The surface this binder covers is a largely hydrophobic patch formed by a strand near the start of the target's sequence, the loops beside it and one face of a helix. The target is a UBC core domain-containing protein from Dikarya, possibly just one domain of it, and the binder is an antibody Fv.

Target sequence: MALSLVLGTLRIECGDNYPDVPPVISFVSKVNLSFVGPNGKVDPMKLPVLANWIPASTLETILVHMRREMAGAHNRKLPQPPEGSVY

Starting design: VH: QVQLVQSGAEVRKPGASVKVSCKASGDGFSTNIISWVRQAPGQGLEWMGGILPVLGMTNYAQAFQGRVTITANESTSTAYMELSSLRSEDTAIYYCARPKSLLSGDGYWGAGTLVTVSS VL: DIQMTQSPSTLSASIGDRVTITCRASEGISSMLAWYQQKPGKAPKLLIYKASTLDSGAPSRFSGSGSGTDFTLTISSLQPDDFATYYCQQYTVFPDTFGGGTKLEIK

Predicted complex (target, then binder):
């Protein structure tokens, strides 16, 4: 059975093959980040934990890796959309 | 095993603010939602809001939008809930809660903090 | 916001009875739904999460079922320790919302 979870500004979709395949992650609120596409979807090829997914990985591990990428110099400098804007 | 330890009971007058703390022991504070849930005397559970500390993401129930502020300090594993412009209707027990993991329900609860608002 | 309608609000039952409590969501949700037991003066205790997964701290006589909008908590054989108030909670979409509660009383 597929599971879906929306954590405020973050949507996490665990399909029927989760955890054998990674979850689909997207932002509800608009963000400008190197690993997030123009529709708010996290690009799995740009976040190493998703690109190199193993079934033992957890949602919590994904969140820690997202923080690391967000803290990178190139992301810290990006202008962000107005607070409250959504896709 | 996680324990959530809340600050002690508070008494306030209408119009004041109150700030309740929730200190977590053990692992998992930063990567799980820390929620605040209140319960007025004889009433049901009311979710107020929550924070995901690792990403700094907050969300508030509409009834509390503009009056509640939820923050977290990752270095002390402590979450805070501040409720302003208090009314007598805000008299309640305020709980903090968090799950064992993001896919589970809230398995860890504080013992609650009684906030009494009276003139 | 998603409203959770819980029924009945009060239920009288005898020790040994099979008890069911229902919870209906105002719109379809994923199975991120939890059930809690609460006794007077105590914090809620998690029983069921993901609609049907028994928490490690909960007795095996509790079970959960349902999907979409309709969810059920079942106690297979009521014990004296089970007289309490029960709440459902959806945690599929913020804001989380609780049902209004079901007070389970001894007949």
């Amino acid at each position: 059975m597929a599971l879906s979870l929306v954590l405020g500004t973050l949507r996490i979709e665990c399909g029927d093959n989760y955890p054998d395949v990674p979850p689909v992650i997207s932002f509800v609120s608009k963000v400008n980040l190197s690993f997030v596409g123009p529709n708010g979807k996290v690009d799995p090829m740009k976040l190493p934990v998703l690109a190199n997914w193993i079934p033992a990985s957890t949602l919590e591990t994904i969140l820690v890796h997202m923080r690391r990428e967000m803290a990178g110099a190139h992301n810290r400098k990006l202008p962000q959309p107005p607070e409250g804007s959504v896709y | 095993q996680v324990q959530l330890v809340q600050s002690g009971a508070e008494v306030r007058k209408p119009g004041a603010s109150v700030k309740v703390s929730c200190k977590a022991s053990g692992d998992g504070f930063s990567t799980n939602i820390i929620s605040w849930v209140r319960q007025a005397p004889g009433q049901g559970l009311e979710w107020m809001g929550g924070i995901l500390p690792v990403l700094g993401m907050t969300n508030y129930a509409q009834a509390f939008q503009g009056r509640v502020t939820i923050t977290a300090n990752e270095s002390t594993s402590t979450a805070y809930m501040e409720l302003s412009s208090l009314r007598s209707e805000d008299t309640a027990i305020y709980y903090c809660a968090r799950p064992k993991s993001l896919l589970s329900g809230d398995g860890y609860w504080g013992a609650g903090t009684l906030v009494t608002v009276s003139s | 916001d998603i409203q959770m309608t819980q029924s009945p609000s009060t239920l009288s039952a005898s020790i040994g009875d099979r008890v069911t409590i229902t919870c209906r969501a105002s719109e379809g949700i994923s199975s991120m739904l939890a059930w809690y037991q609460q006794k007077p003066g105590k914090a809620p205790k998690l029983l069921i999460y993901k609609a049907s997964t028994l928490d490690s701290g909960a007795p095996s006589r509790f079970s959960g079922s349902g999907s979409g909008t309709d969810f059920t908590l079942t106690i297979s054989s009521l014990q004296p320790d089970d007289f309490a108030t029960y709440y459902c909670q959806q945690y599929t979409v913020f804001p989380d919302t609780f049902g209004g509660g079901t007070k389970l009383e001894i007949k």

Every structure and outcome here is computed, and none has been confirmed by experiment. Binder residues are marked heavy or light and numbered sequentially along each chain; all others belong to the target. Each step alters the running best, which at first is the starting design.

How is binding affected by N to T at heavy position 32, in CDR-H1, where the asparagine only grazes target E60?

Prediction: Positively, and this becomes the running best. The threonine makes the same faint contact, so the contacts leave the gain unexplained.

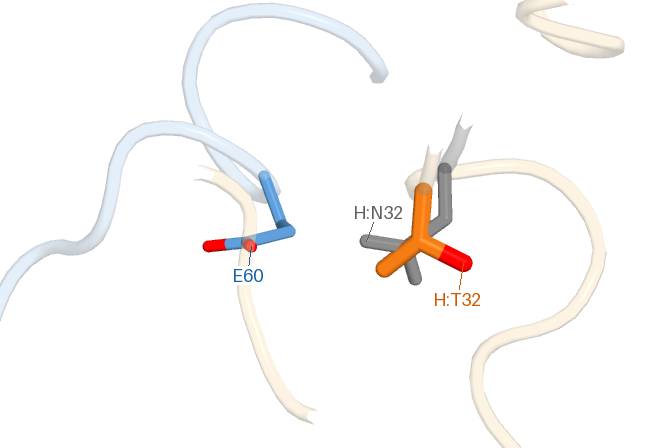
N to T at heavy position 32 beside target E60, with the old side chain gray, the new one orange and the target blue. Throughout, dashed lines are the polar contacts of just the one model drawn; the text goes by what most predictions agree on, which may be fewer bonds.

Is binding lost with L to I at heavy position 103 and S to E at light position 31? The CDR-H3 leucine rests on target L59, while the CDR-L1 serine has no lasting contact.

Prediction: Yes, modelled binding declines sharply, and neither substitution is kept. The isoleucine only brushes L5 and L59, and the glutamate finds no partner. Branching nearer the backbone may spoil the fit against L59, though the added charge could also contribute.

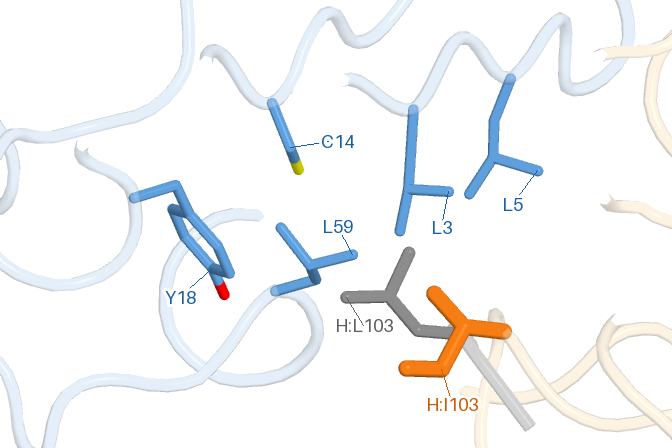
L to I at heavy position 103, with target L3, L5, C14, Y18 and L59.

How do V to W at heavy position 54 and M to G at heavy position 57, both in CDR-H2, alter recognition of the target? The valine sits against helix residues L63, V64 and R67, its backbone hydrogen-bonded to R67. The methionine covers T9 and L10.

Prediction: Recognition worsens greatly, and the pair is dropped. The binder can no longer be placed reliably on the target. Tryptophan may crowd the helix, while glycine gives up a hydrophobic side chain.

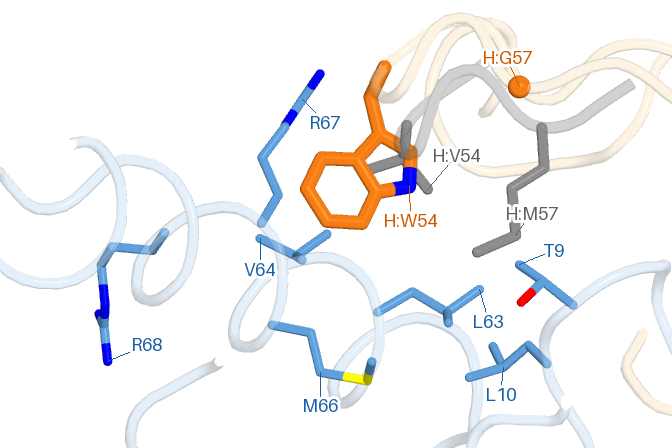
V to W at heavy position 54 and M to G at heavy position 57, overlaid on the earlier pose, with target T9, L10, L63, V64, M66, R67 and R68.

Consider P to R at heavy position 99, in CDR-H3, and S to N at light position 31, where neither original residue steadily touches the target. Does the pair raise, lower or preserve binding?

Prediction: It raises computed binding, and both substitutions join the running best. The arginine just reaches L5 and L7, and the asparagine M1 and L3. Heavy M57 now meets L7, while light S30 meets L3 and hydrogen-bonds to the backbone of target S4. A closer fit along the strand may explain the gain.

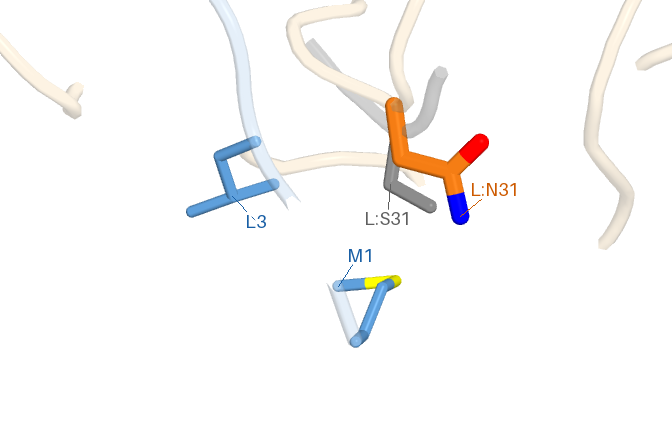
S to N at light position 31, with target M1 and L3.

How is binding affected by L to R at heavy position 103, where the leucine now lies against target L3 and L59?

Prediction: Very negatively, so the leucine stays. Arginine reaches the same residues, but contacts shift elsewhere: among other changes, heavy L102 loses L63 and heavy M57 trades L7 for F27. A charged group is probably costly to bury between target leucines.

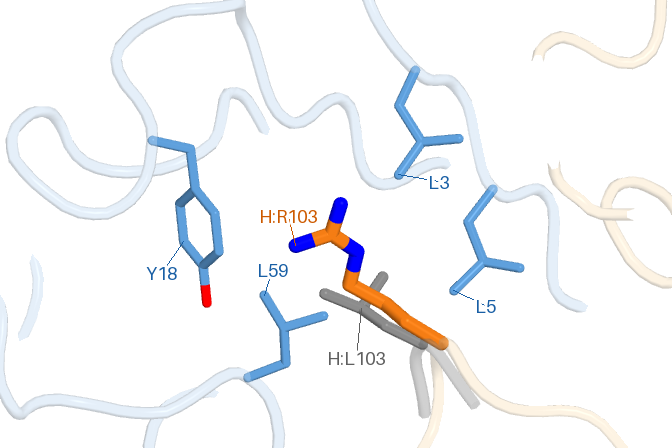
L to R at heavy position 103, with target L3, L5, Y18 and L59.

Is binding lost with T to R at heavy position 32 and V to L at light position 93? The threonine skims target E60, and the CDR-L3 valine rests on V6.

Prediction: Yes, modelled binding declines, and the pair is discarded. The arginine forms a salt bridge with E60, and the leucine still meets V6, so the contacts offer no clear cause. The bridge may not repay the cost of displacing water, or leucine may fit less well.

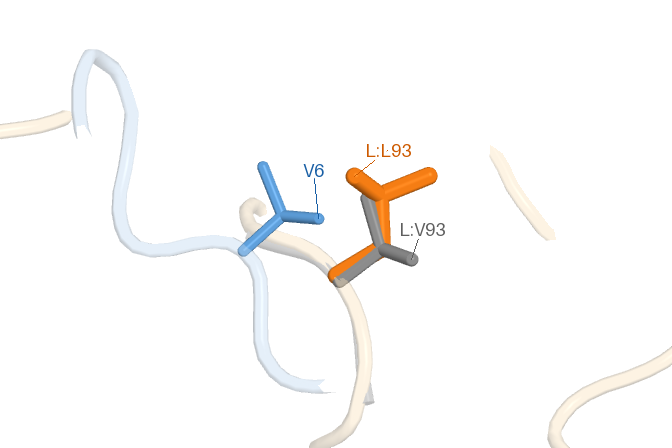
V to L at light position 93, with target V6.

How do S to R at heavy position 101 and L to M at heavy position 102 alter recognition? In CDR-H3, the serine grazes target E60, while the leucine nestles against L59, E60 and L63 and hydrogen-bonds to E60 through its backbone.

Prediction: Recognition is essentially unchanged, and the running best stands. Methionine keeps the leucine's contacts and adds L5, while arginine only brushes T58 and E60. A flexible hydrophobic side chain seems able to stand in for this leucine.

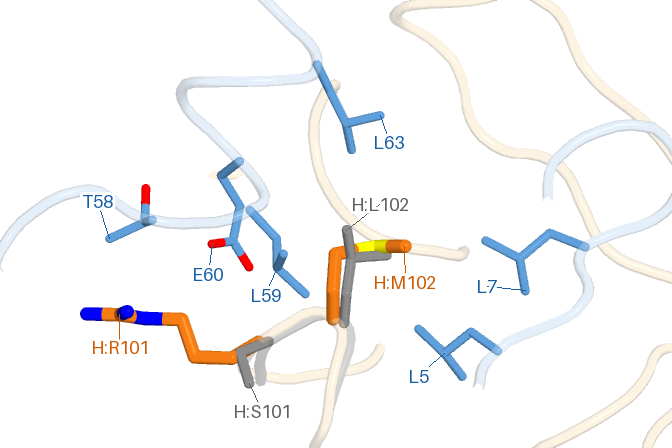
L to M at heavy position 102 and S to R at heavy position 101, with target L5, L7, T58, L59, E60 and L63.

Consider T to V at heavy position 32 and Y to T at light position 91, in CDR-L3. The original residues lightly touch target E60 and L5, respectively. Does the pair raise, lower or preserve binding?

Prediction: It roughly preserves computed binding and is not carried forward. Both faint contacts persist. Valine resembles threonine in shape, which may be what matters at heavy 32, and the light 91 ring appears dispensable here.

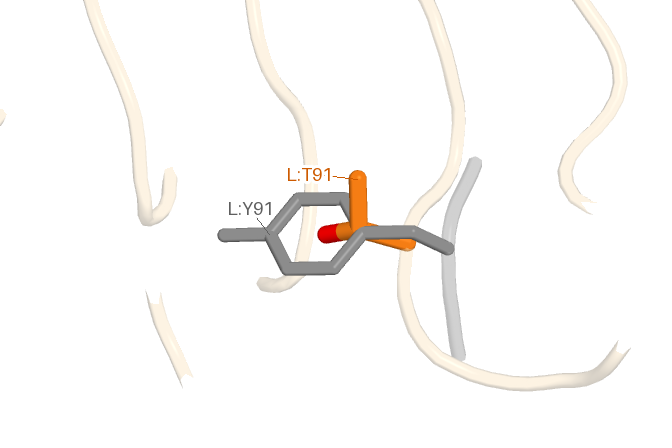
Y to T at light position 91, with no target residue near enough to draw.

How is binding affected by R to T at heavy position 99 and Y to I at light position 91? The arginine skims target L5 and L7, and the tyrosine skims L5.

Prediction: Negatively, and neither is kept. The threonine has no stable contact, and the isoleucine just reaches S4. Heavy M57 loses L7, and heavy L103 and light S30 both lose L3, suggesting a looser hold on the strand.

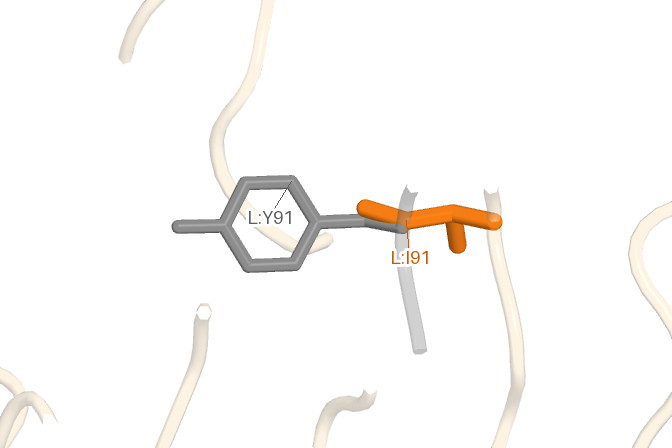
Y to I at light position 91, with no target residue close enough to show.

Is binding lost with V to E at heavy position 54 and V to G at light position 93? The heavy valine lies against target L63, V64 and R67, and the light valine against V6.

Prediction: Yes, modelled binding falls steeply, so both valines remain. Glutamate keeps the helix contacts and adds a salt bridge to R67, but glycine scarcely reaches L5 and V6, and light S30 loses L3 and S4. Weaker strand packing, a charge beside hydrophobic helix residues, or both may outweigh the bridge.

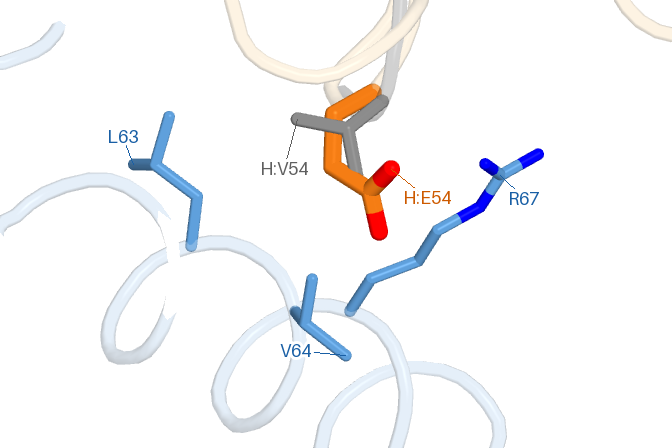
V to E at heavy position 54, with target L63, V64 and R67.

How do T to S at heavy position 31 and S to F at light position 30 alter recognition? The CDR-H1 threonine rests on target E60. The CDR-L1 serine meets L3 and S4 and hydrogen-bonds to the S4 backbone.

Prediction: Recognition improves, giving a new running best. Heavy S31 keeps E60, and light F30 lies across L3 and S4. Light T92 now bonds to the S4 backbone, while light K50 loses L3. The ring may bury L3 more fully, though the two substitutions cannot be credited separately.

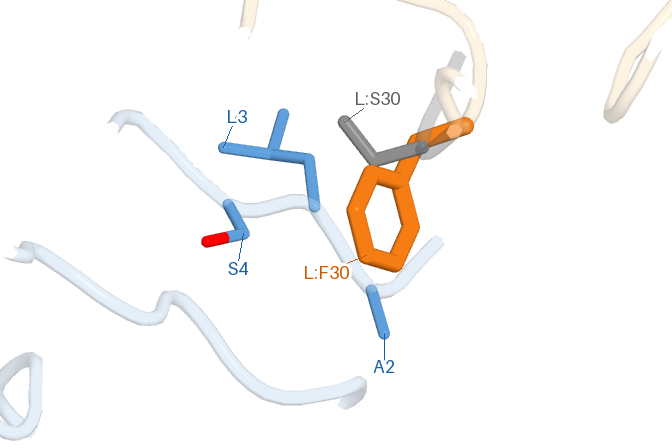
S to F at light position 30, with target A2, L3 and S4.

Consider I to F at heavy position 33 and M to T at heavy position 57. Both original residues press on target L7, and the methionine also covers T9 and L10. Does the pair raise, lower or preserve binding?

Prediction: It greatly lowers computed binding and is dropped. Phenylalanine makes no lasting contact, threonine keeps only T9, and light F94 loses its backbone hydrogen bond with V6. Heavy L102 and heavy L55 pick up L7 and L10, respectively, but apparently cannot replace the original fit.

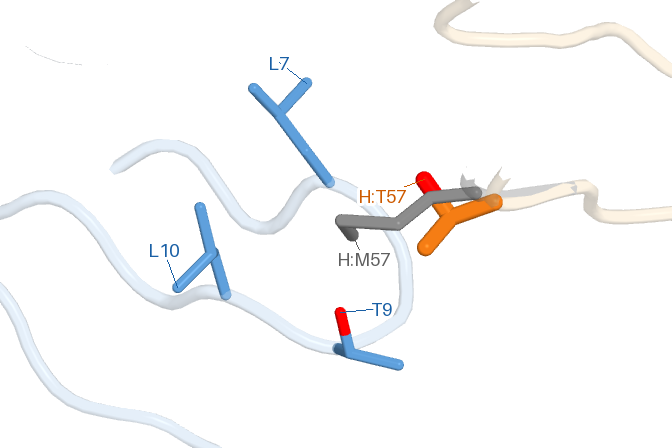
M to T at heavy position 57, with target L7, T9 and L10.

How is binding affected by S to R at heavy position 31 and V to L at light position 93? The serine sits against target E60, and the valine against V6.

Prediction: Very negatively, and the running best stands. Arginine keeps E60 and adds V64, and leucine keeps V6, so the contacts do not explain the loss. Light L93 has now appeared in two losing pairs, which casts suspicion on it, though both also put arginine in CDR-H1.

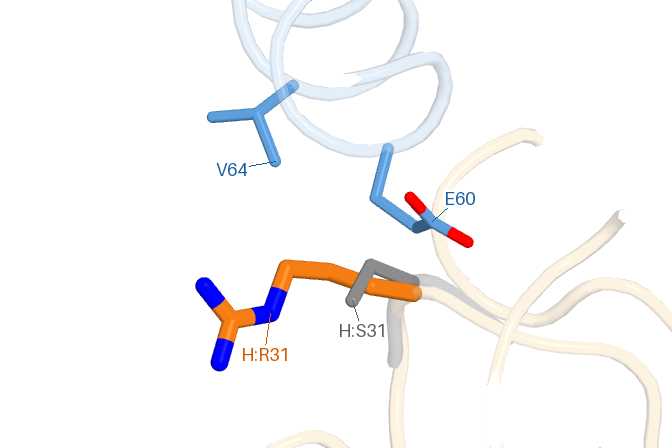
S to R at heavy position 31, with target E60 and V64.

Is binding lost with V to I at heavy position 54 and R to K at heavy position 99? The valine contacts target L63, V64 and R67, and the arginine now grazes only L5.

Prediction: Yes, modelled binding declines sharply, and neither is retained. Isoleucine touches the same helix residues but loses the backbone hydrogen bond to R67, and lysine finds no steady partner. Target L7 passes from heavy I33 and heavy M57 to heavy W47 and heavy N59. Even these conservative substitutions seem to shift how the binder sits.

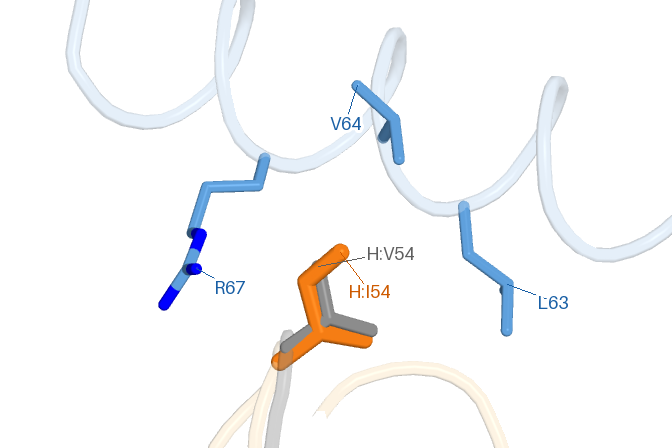
V to I at heavy position 54, with target L63, V64 and R67.

How do V to Y at heavy position 54 and Y to F at light position 91 alter recognition? The valine rests on target L63, V64 and R67, and the light tyrosine brushes L5.

Prediction: Recognition worsens greatly, and the pair is set aside. Light F91 still brushes L5. Heavy Y54 meets the same helix residues without the backbone bond to R67, and heavy M57 loses L7. Extra bulk may displace CDR-H2, although that substitution is not tested alone.

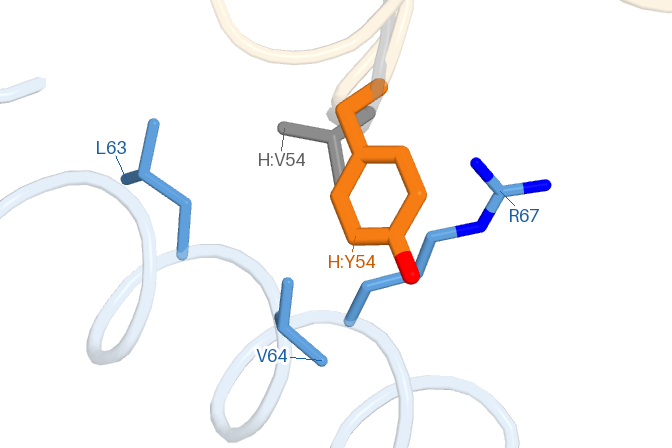
V to Y at heavy position 54, with target L63, V64 and R67.

Consider I to Y at heavy position 33 and V to W at heavy position 54. The isoleucine lies on target L7, and the valine on L63, V64 and R67. Does the pair raise, lower or preserve binding?

Prediction: It lowers computed binding severely, and neither is kept. No dependable bound arrangement emerges, so the new contacts are unknown. Large rings probably exceed the room at one or both sites.

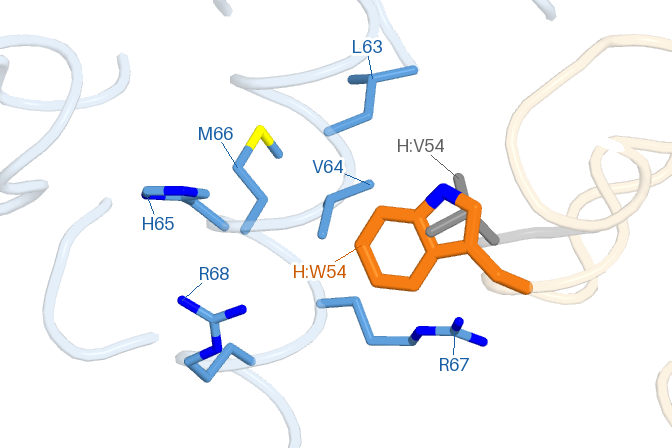
V to W at heavy position 54, overlaid on the earlier pose, with target L63, V64, H65, M66, R67 and R68.

How is binding affected by L to A at heavy position 55 and T to S at light position 92? The leucine leans on target R67, while the threonine hydrogen-bonds to the backbones of S4 and V6.

Prediction: Negatively, so the running best stays. Serine keeps both bonds, but alanine leaves R67 and only skims L10. Heavy L52 and heavy L102 lose L63, and heavy V54 loses its bond to R67, suggesting a weakened hold on the helix.

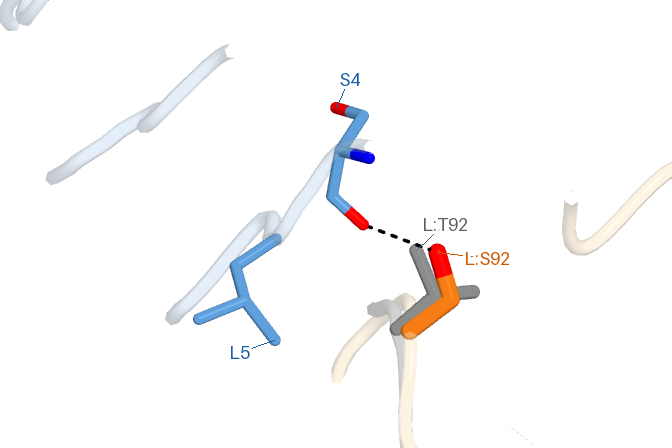
T to S at light position 92, with target S4 and L5.

Is binding lost with F to V at light position 30, where the ring covers target L3 and S4?

Prediction: Yes, modelled binding declines, and the phenylalanine stays. Valine merely grazes A2, probably because it cannot cover the strand as the ring does.

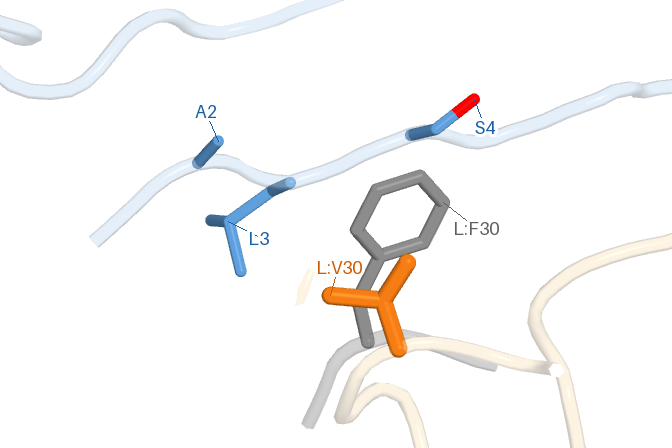
F to V at light position 30, with target A2, L3 and S4.

The overall best design: VH: QVQLVQSGAEVRKPGASVKVSCKASGDGFSSTIISWVRQAPGQGLEWMGGILPVLGMTNYAQAFQGRVTITANESTSTAYMELSSLRSEDTAIYYCARRKSLLSGDGYWGAGTLVTVSS VL: DIQMTQSPSTLSASIGDRVTITCRASEGIFNMLAWYQQKPGKAPKLLIYKASTLDSGAPSRFSGSGSGTDFTLTISSLQPDDFATYYCQQYTVFPDTFGGGTKLEIK

It carries T to S at heavy position 31, N to T at heavy position 32, P to R at heavy position 99, S to F at light position 30 and S to N at light position 31. It is predicted to bind far better than the starting design, with a confidently modelled interface.

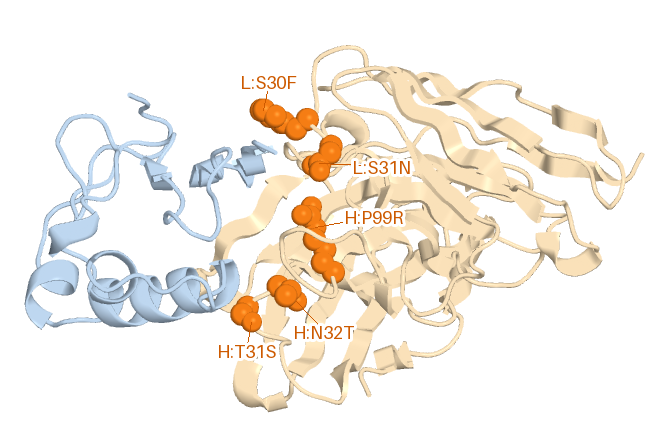
The whole final complex, with the target pale blue, the binder pale orange and side chains that differ from the start as orange spheres.

What does this target want from a binder? Along the strand, the predictions favor hydrophobic cover: light F30 over L3, light V93 against V6, heavy I33 against L7 and heavy M57 across L7, T9 and L10. Light T92 and light F94 add backbone pairing with V6.

On the helix, they favor aliphatic side chains: compact heavy V54 against L63, V64 and R67, heavy L55 on R67, leucine or methionine at heavy 102 and leucine at heavy 103 against L59. Heavy L52 covers L63, and framework heavy E74 forms a salt bridge with R67. Near E60, the favored designs have small residues at heavy 31 and 32, and they keep heavy R99 despite its faint contact with the strand.

The predictions argue against arginine at heavy 103 and valine at light 30. On evidence from pairs only, they also disfavor bulk or charge at heavy 54, rings at heavy 33, shorter side chains at heavy 55 and 57, and leucine or glycine at light 93. Both variants that add a salt bridge fare worse, so the predictions favor preserving the hydrophobic fit and backbone hydrogen bonds over adding charge pairs.